Designing a minibinder for a Rhodospirillales lipocalin-like domain-containing protein

Target sequence: MTGKAHPMLGKWQITSMDLWDGAFIDLLGPGYIRFDADGGGEFAFGAVQGGLDCGFASHSIDFTWEGSDEMDPARCDDDAQLEEDGTITGEIRSHRGDEASFTTRRW

Starting binder, 78 residues: SRERYDEFARLLRSLGMLEVWLDFILRRGIPPDPSDPKYREGARELERFFREHGVEVYEEDVDRFFRLMVRAAERRAN

The predicted pose of the binder on its target:
């Protein structure tokens, strides 16, 4: 950490996922992922939510998350990367073994 | 499960009521604790609401959906 702001920091709206349609992503509010400068963060979409613990690289973030999937405890390791068009793409794995890719835009 | 949650959410949205229920939960300070009287009362009110709109419901499905709504309301407060 050099004091330079990481380009992926902040709140990002989840705009699509390959396993779920937008109605589910936004089940109880707009789906999102947020990366915080202190290495924290959170996401929520559909019936899934989690708190993040992030490791930063120049154009990507690897993270562990812990939270719930349909109220069941869930924890996994996942990643996200910044694309040339300024979007973030990544993956969130479900505790049931499903892996869902996601695409975002800045909130 | 997921199919029931989609059905419940679509009903609330079609009636313009999703935000109303989330605001109700937030303003009432309903905790994510099923043993709390506020939670139990809120969950019963939601169950009654669904039944009044012709939706066949099981108590367990409504309870789980209500808990998701309580968590969603908490996220909105942040």
């Amino acid at each position: 950490m050099t004091g330079k702001a990481h380009p992926m920091l902040g709140k990002w709206q989840i705009t699509s996922m390959d396993l779920w349609d937008g109605a589910f992503i936004d089940l109880l509010g707009p789906g999102y992922i947020r990366f915080d400068a202190d290495g924290g963060g959170e996401f929520a979409f559909g019936a899934v939510q989690g708190g993040l613990d992030c490791g930063f690289a120049s154009h990507s973030i690897d993270f562990t998350w812990e939270g719930s999937d349909e109220m069941d405890p869930a924890r996994c390791d996942d990643d996200a990367q910044l694309e040339e068009d300024g979007t973030i793409t990544g993956e969130i794995r479900s505790h049931r073994g499903d892996e869902a890719s996601f695409t975002t835009r800045r909130w | 499960s997921r199919e029931r949650y989609d059905e419940f959410a679509r009903l609330l949205r079609s009636l313009g009521m999703l935000e109303v229920w989330l605001d109700f939960i937030l303003r009432r300070g309903i905790p994510p604790d099923p043993s709390d009287p506020k939670y139990r009362e809120g969950a019963r009110e939601l169950e009654r609401f669904f039944r009044e709109h012709g939706v066949e419901v099981y108590e367990e499905d409504v309870d789980r959906f209500f808990r998701l709504m309580v968590r969603a309301a908490e996220r909105r407060a942040n």

The site on this lipocalin-like protein centers on two loop leucines, Leu27 and Leu28, along with Trp20, Phe24, Ala44, Ala47 and a loop bearing Ser68, Glu70 and Met71. The binder meets it mainly with helices 1 and 4. None of these binders has been made or tested; all structures and binding effects are predictions. Each candidate is built on the current lead, which at first is the starting binder.

Candidate 1. Is the L68Y variant a poorer binder than the current lead? Result: Yes, it is predicted to be poorer, and is dropped. In helix 4, binder Leu68 rests against target Ala47 and Met71. With tyrosine, the binder cannot be placed reliably, perhaps because the larger ring does not fit there.

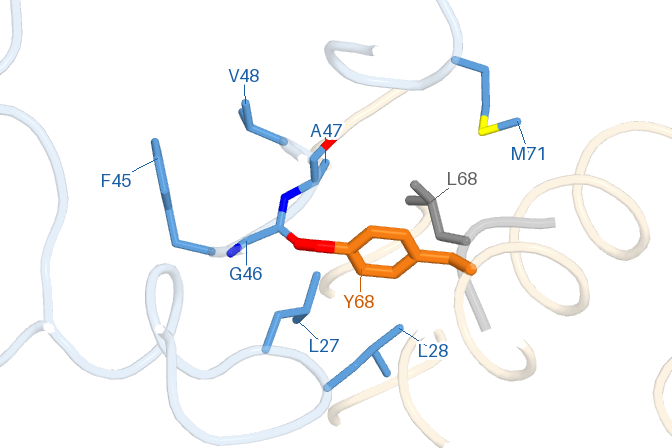
L68Y near target Ala47 and Met71, with the old side chain gray, the new one orange and target residues blue. Throughout, dashed lines are the polar contacts of just the one model drawn; the discussion ignores those that don't recur across predictions.

Candidate 2. What does L18E do to affinity? Result: It lowers predicted affinity, so the lead stands. Binder Leu18, in helix 2, touches target Leu28, while the variant's binding position is uncertain. A charge may disturb that nonpolar contact or the binder's own packing.

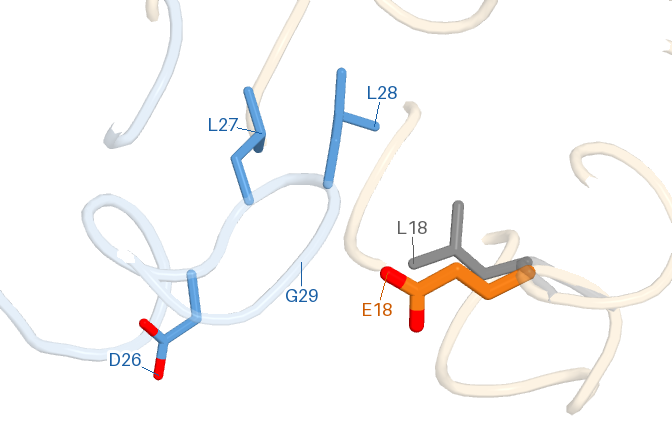
L18E, overlaid on the lead's pose, near target Leu27 and Leu28.

Candidate 3. Is R71H/R75V worth pursuing for binding? Result: No, it is expected to bind worse. In the lead's helix 4, Arg71 hydrogen-bonds to target Ser68 and Arg75 lies against target Ala44. The variant gives no dependable complex, and either replacement could be responsible.

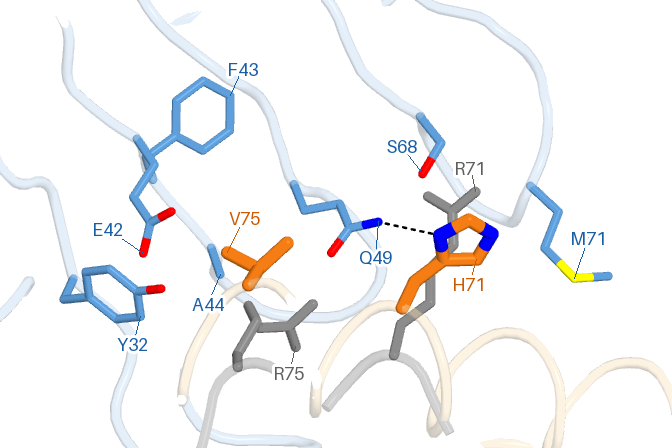
R71H/R75V with target Ala44, Gln49 and Ser68.

Candidate 4. Does R75A make a poorer binder than the current lead? Result: Yes, its computed binding is weaker, and Arg75 stays. The variant's placement is unresolved, but alanine is probably too short to reach target Ala44 as arginine does.

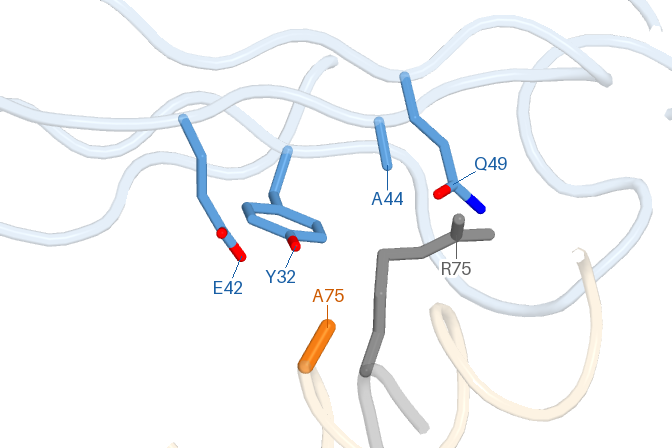
R75A with target Tyr32, Glu42, Ala44 and Gln49.

Candidate 5. How does F65R affect affinity? Result: Modelled affinity falls, and the lead is unchanged. Binder Phe65, in helix 4, sets its ring against target Leu28. Arginine yields no trustworthy arrangement, plausibly because a charged group is a poor substitute in this hydrophobic contact.

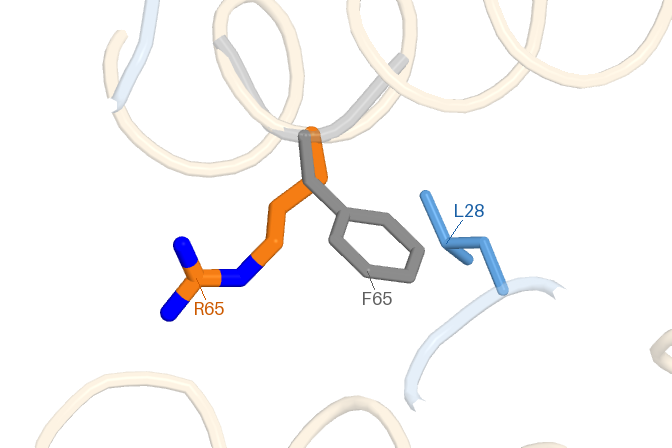
F65R, overlaid on the lead's pose, beside target Leu28.

Candidate 6. Is D6V/R71Q worth pursuing? Result: Yes, it is predicted to bind better and becomes the current lead. In helix 1, binder Asp6 only grazes target Phe24 and Leu27, whereas nonpolar valine settles against both. Binder Gln71 keeps the hydrogen bond to target Ser68 and adds contact with Gln49. Elsewhere, binder Arg2 moves from target Trp20 and Phe24 to Glu70, and binder Met69 eases off target Leu28. Either replacement could supply the gain.

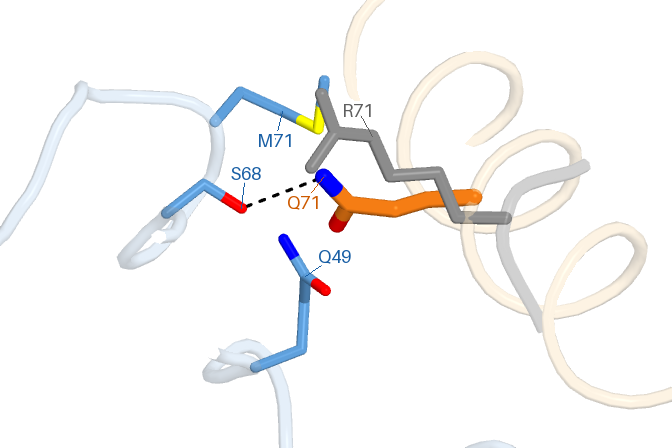
R71Q with target Gln49, Ser68 and Met71.

Candidate 7. Is the A72E variant a poorer binder than the current lead? Result: No, it is a far better one in prediction, and takes the lead. At this helix 4 position, both alanine and glutamate touch target Leu28. Binder Arg2 returns from target Glu70 to Trp20 and Phe24, binder Val6 gains target Ala23, and binder Tyr5 loses target Ala47. These shifts do not readily explain so large a gain.

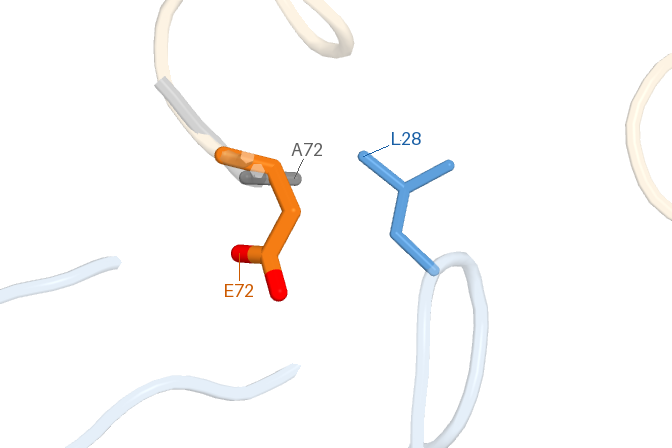
A72E beside target Leu28.

Candidate 8. What does R2K/R76Y do to affinity? Result: It sharply lowers predicted affinity, and neither replacement is kept. In the lead, Arg2 of helix 1 lies against target Trp20 and Phe24, and Arg76 of helix 4 hydrogen-bonds to the backbone of target Leu28. The variant cannot be positioned with confidence; loss of either interaction may be the cause.

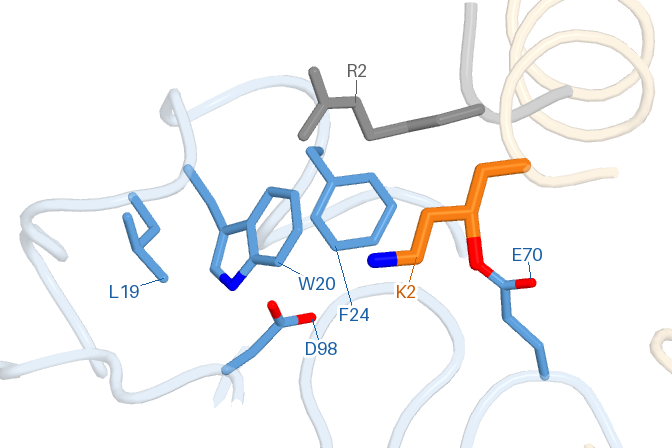
R2K with target Trp20, Phe24 and Glu70.

Candidate 9. Is R10N/Q71L worth pursuing? Result: Not for binding, which is computed to be about the same. In helix 1, binder Arg10 merely brushes target Ala23, and asparagine makes no lasting contact. Binder Leu71 gives up the hydrogen bond to target Ser68 and most of the contact with Gln49, suggesting that neither is essential.

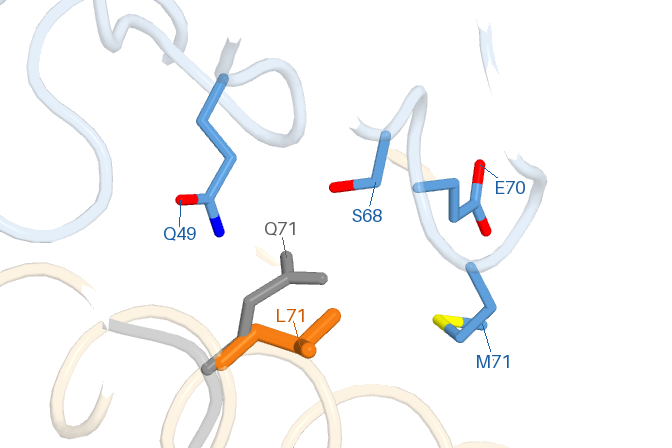
Q71L with target Gln49, Ser68 and Glu70.

Candidate 10. Is R67G/M69L a poorer binder than the current lead? Result: No, it is modelled as equivalent, and the lead stands. In helix 4, Gly67 loses most of arginine's contact with target Met71, while Leu69 meets target Leu28 more fully than methionine does. Target Met71 trades binder Leu68 for binder Pro34 and Gln71, and binder Leu18 and Arg75 leave target Leu28 and Ala44, respectively. Gains and losses may cancel.

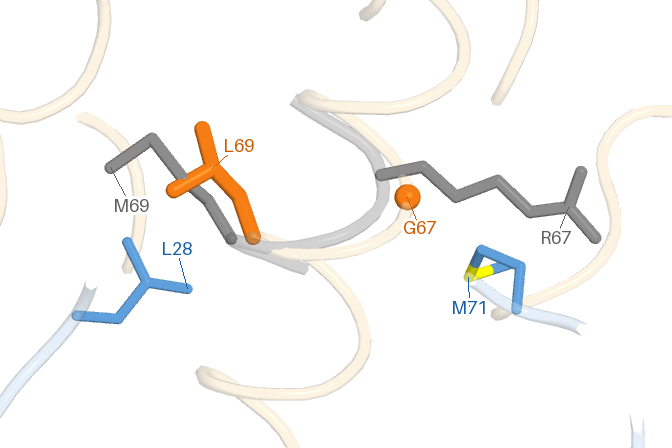
R67G/M69L with target Leu28 and Met71.

Candidate 11. How does Y5L/F65A affect affinity? Result: Expected affinity drops steeply, and the pair is discarded. Binder Tyr5, in helix 1, touches target Leu27 and hydrogen-bonds to Glu70, while binder Phe65 covers target Leu28. No reliable complex emerges without them. Removing both rings probably strips packing from the leucines, though each replacement's share is unknown.

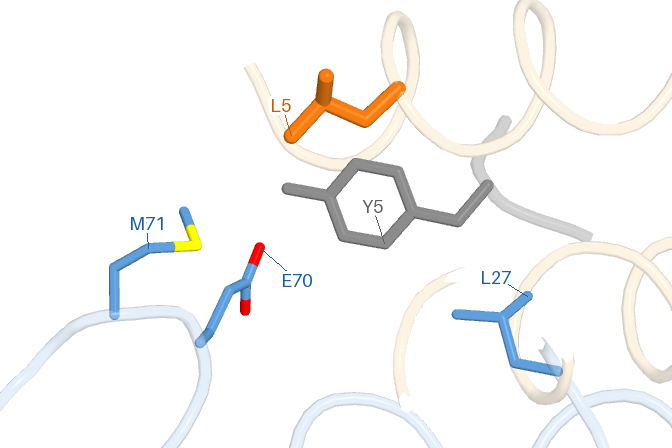
Y5L, overlaid on the lead's pose, with target Leu27, Glu70 and Met71.

Candidate 12. Is R67G/N78R worth pursuing? Result: Yes, predicted binding improves, making it the current lead. At the binder's tail, Asn78 has no stable partner, but arginine forms a salt bridge with target Glu42. As before, Gly67 largely releases target Met71, binder Gln71 picks it up, and binder Leu18 leaves target Leu28. The new charge pair is a plausible explanation, although neither replacement is tried alone.

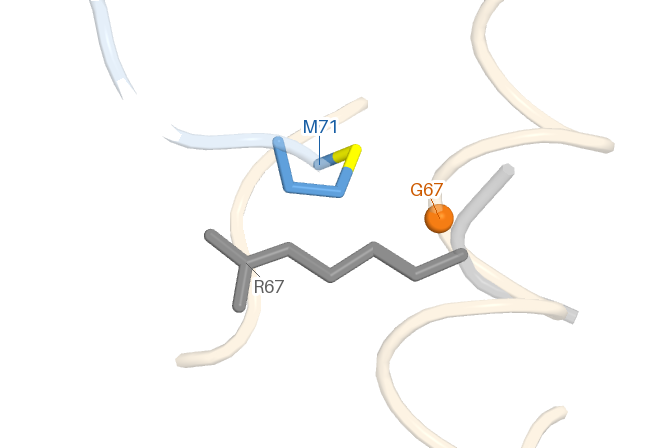
R67G beside target Met71.

Candidate 13. Does Y5K make a poorer binder than the current lead? Result: No, predicted binding is comparable, and Tyr5 stays. Lysine keeps the contact with target Leu27 and swaps the hydrogen bond to Glu70 for a salt bridge. A long carbon chain with a positive tip can apparently do tyrosine's job.

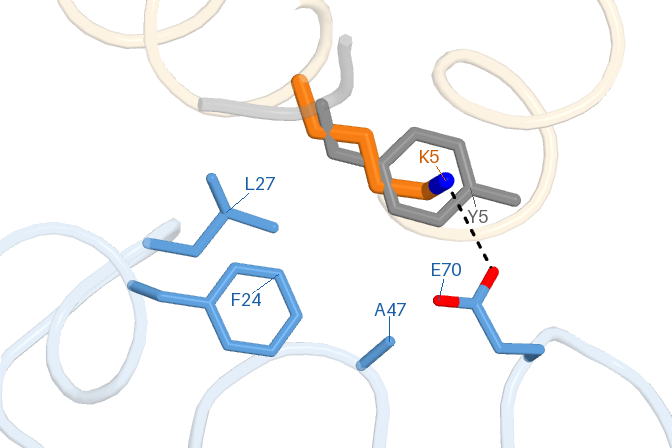
Y5K with target Leu27 and Glu70.

Candidate 14. What does A9F/R75Y do to affinity? Result: It greatly lowers computed affinity, so the lead holds. In helix 1, binder Phe9 extends alanine's contact with target Leu27 to Leu28. Binder Tyr75 still touches target Ala44 and Gln49 and bonds to the Phe43 backbone, but lacks arginine's hydrogen bond to Gln49 and contact with Tyr32. Binder Phe65 and Leu68 lose target Leu28 and Ala47, respectively, so one or both new rings may displace helix 4.

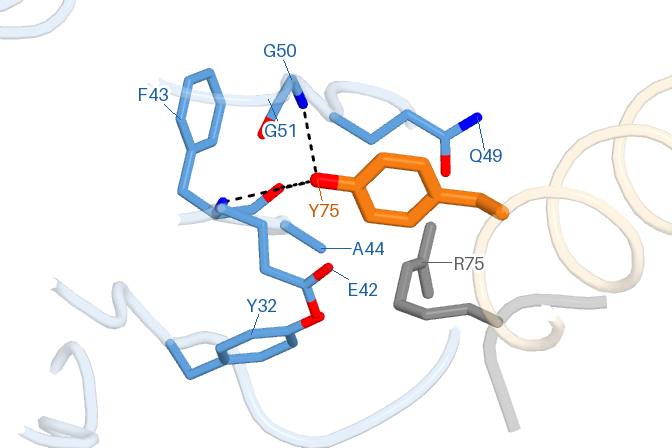
R75Y with target Tyr32, Phe43, Ala44 and Gln49.

Candidate 15. Is R64K worth pursuing? Result: Yes, it is expected to bind better and becomes the current lead. In helix 4, binder Arg64 only skims target Glu70 and Met71. Lysine hydrogen-bonds to the Glu70 backbone, lies along Met71 and forms a salt bridge with target Asp72, although binder Arg75 loses target Tyr32. The charge is unchanged, so lysine's compact tip may simply fit better.

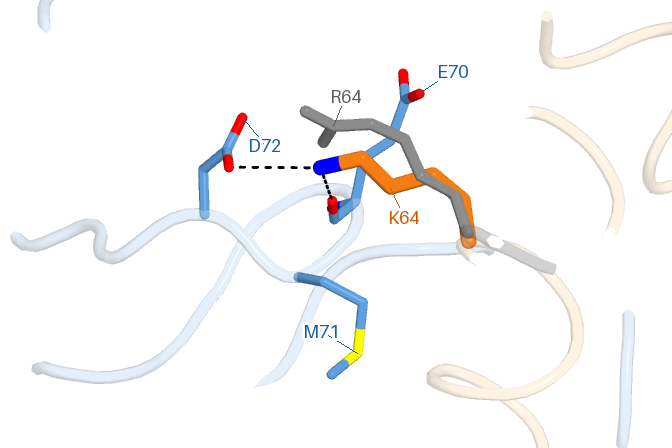
R64K with target Glu70, Met71 and Asp72.

Candidate 16. Is the V6R variant a poorer binder than the current lead? Result: No, it is predicted to be equivalent, and Val6 stays. Arginine preserves valine's contacts with target Ala23 and Phe24 and adds a salt bridge to Asp21. The cost of ordering and dehydrating a flexible, charged side chain may offset that bridge.

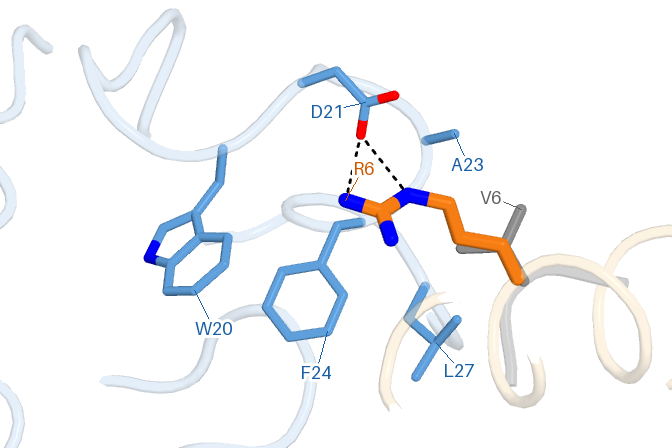
V6R with target Asp21, Ala23 and Phe24.

The best design overall carries D6V/R64K/R67G/R71Q/A72E/N78R. It has a confidently modelled interface and is predicted to bind far better than the start.

Final sequence: SRERYVEFARLLRSLGMLEVWLDFILRRGIPPDPSDPKYREGARELERFFREHGVEVYEEDVDKFFGLMVQEAERRAR

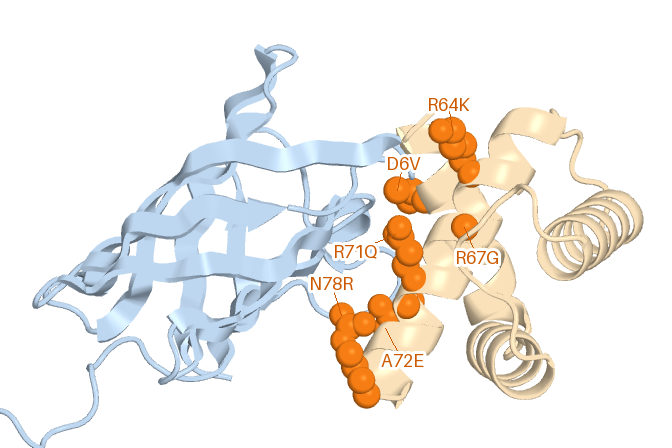
The final complex, with the target pale blue, the binder pale orange and side chains that differ from the start as orange spheres.

What does this target want from a binder? The predictions favor hydrophobic cover for target Leu27, Leu28, Ala47 and Met71, supplied by binder Phe65 and Leu68. Around that patch they favor long, positive side chains: binder Lys64 at target Asp72, binder Arg75 at target Ala44 and Gln49 and, on evidence from paired replacements only, binder Arg2, Arg76 and Arg78. They strongly prefer glutamate to alanine at binder position 72, for reasons that remain unclear. Binder position 5 accepts tyrosine or lysine, position 6 accepts valine or arginine, and positions 10, 67, 69 and 71 appear tolerant.

In the binder, the predictions disfavor glutamate at 18, arginine at 65, tyrosine at 68 and alanine at 75, as well as removing both rings at 5 and 65 or adding rings at both 9 and 75. An extra contact or salt bridge does not by itself ensure better predicted binding.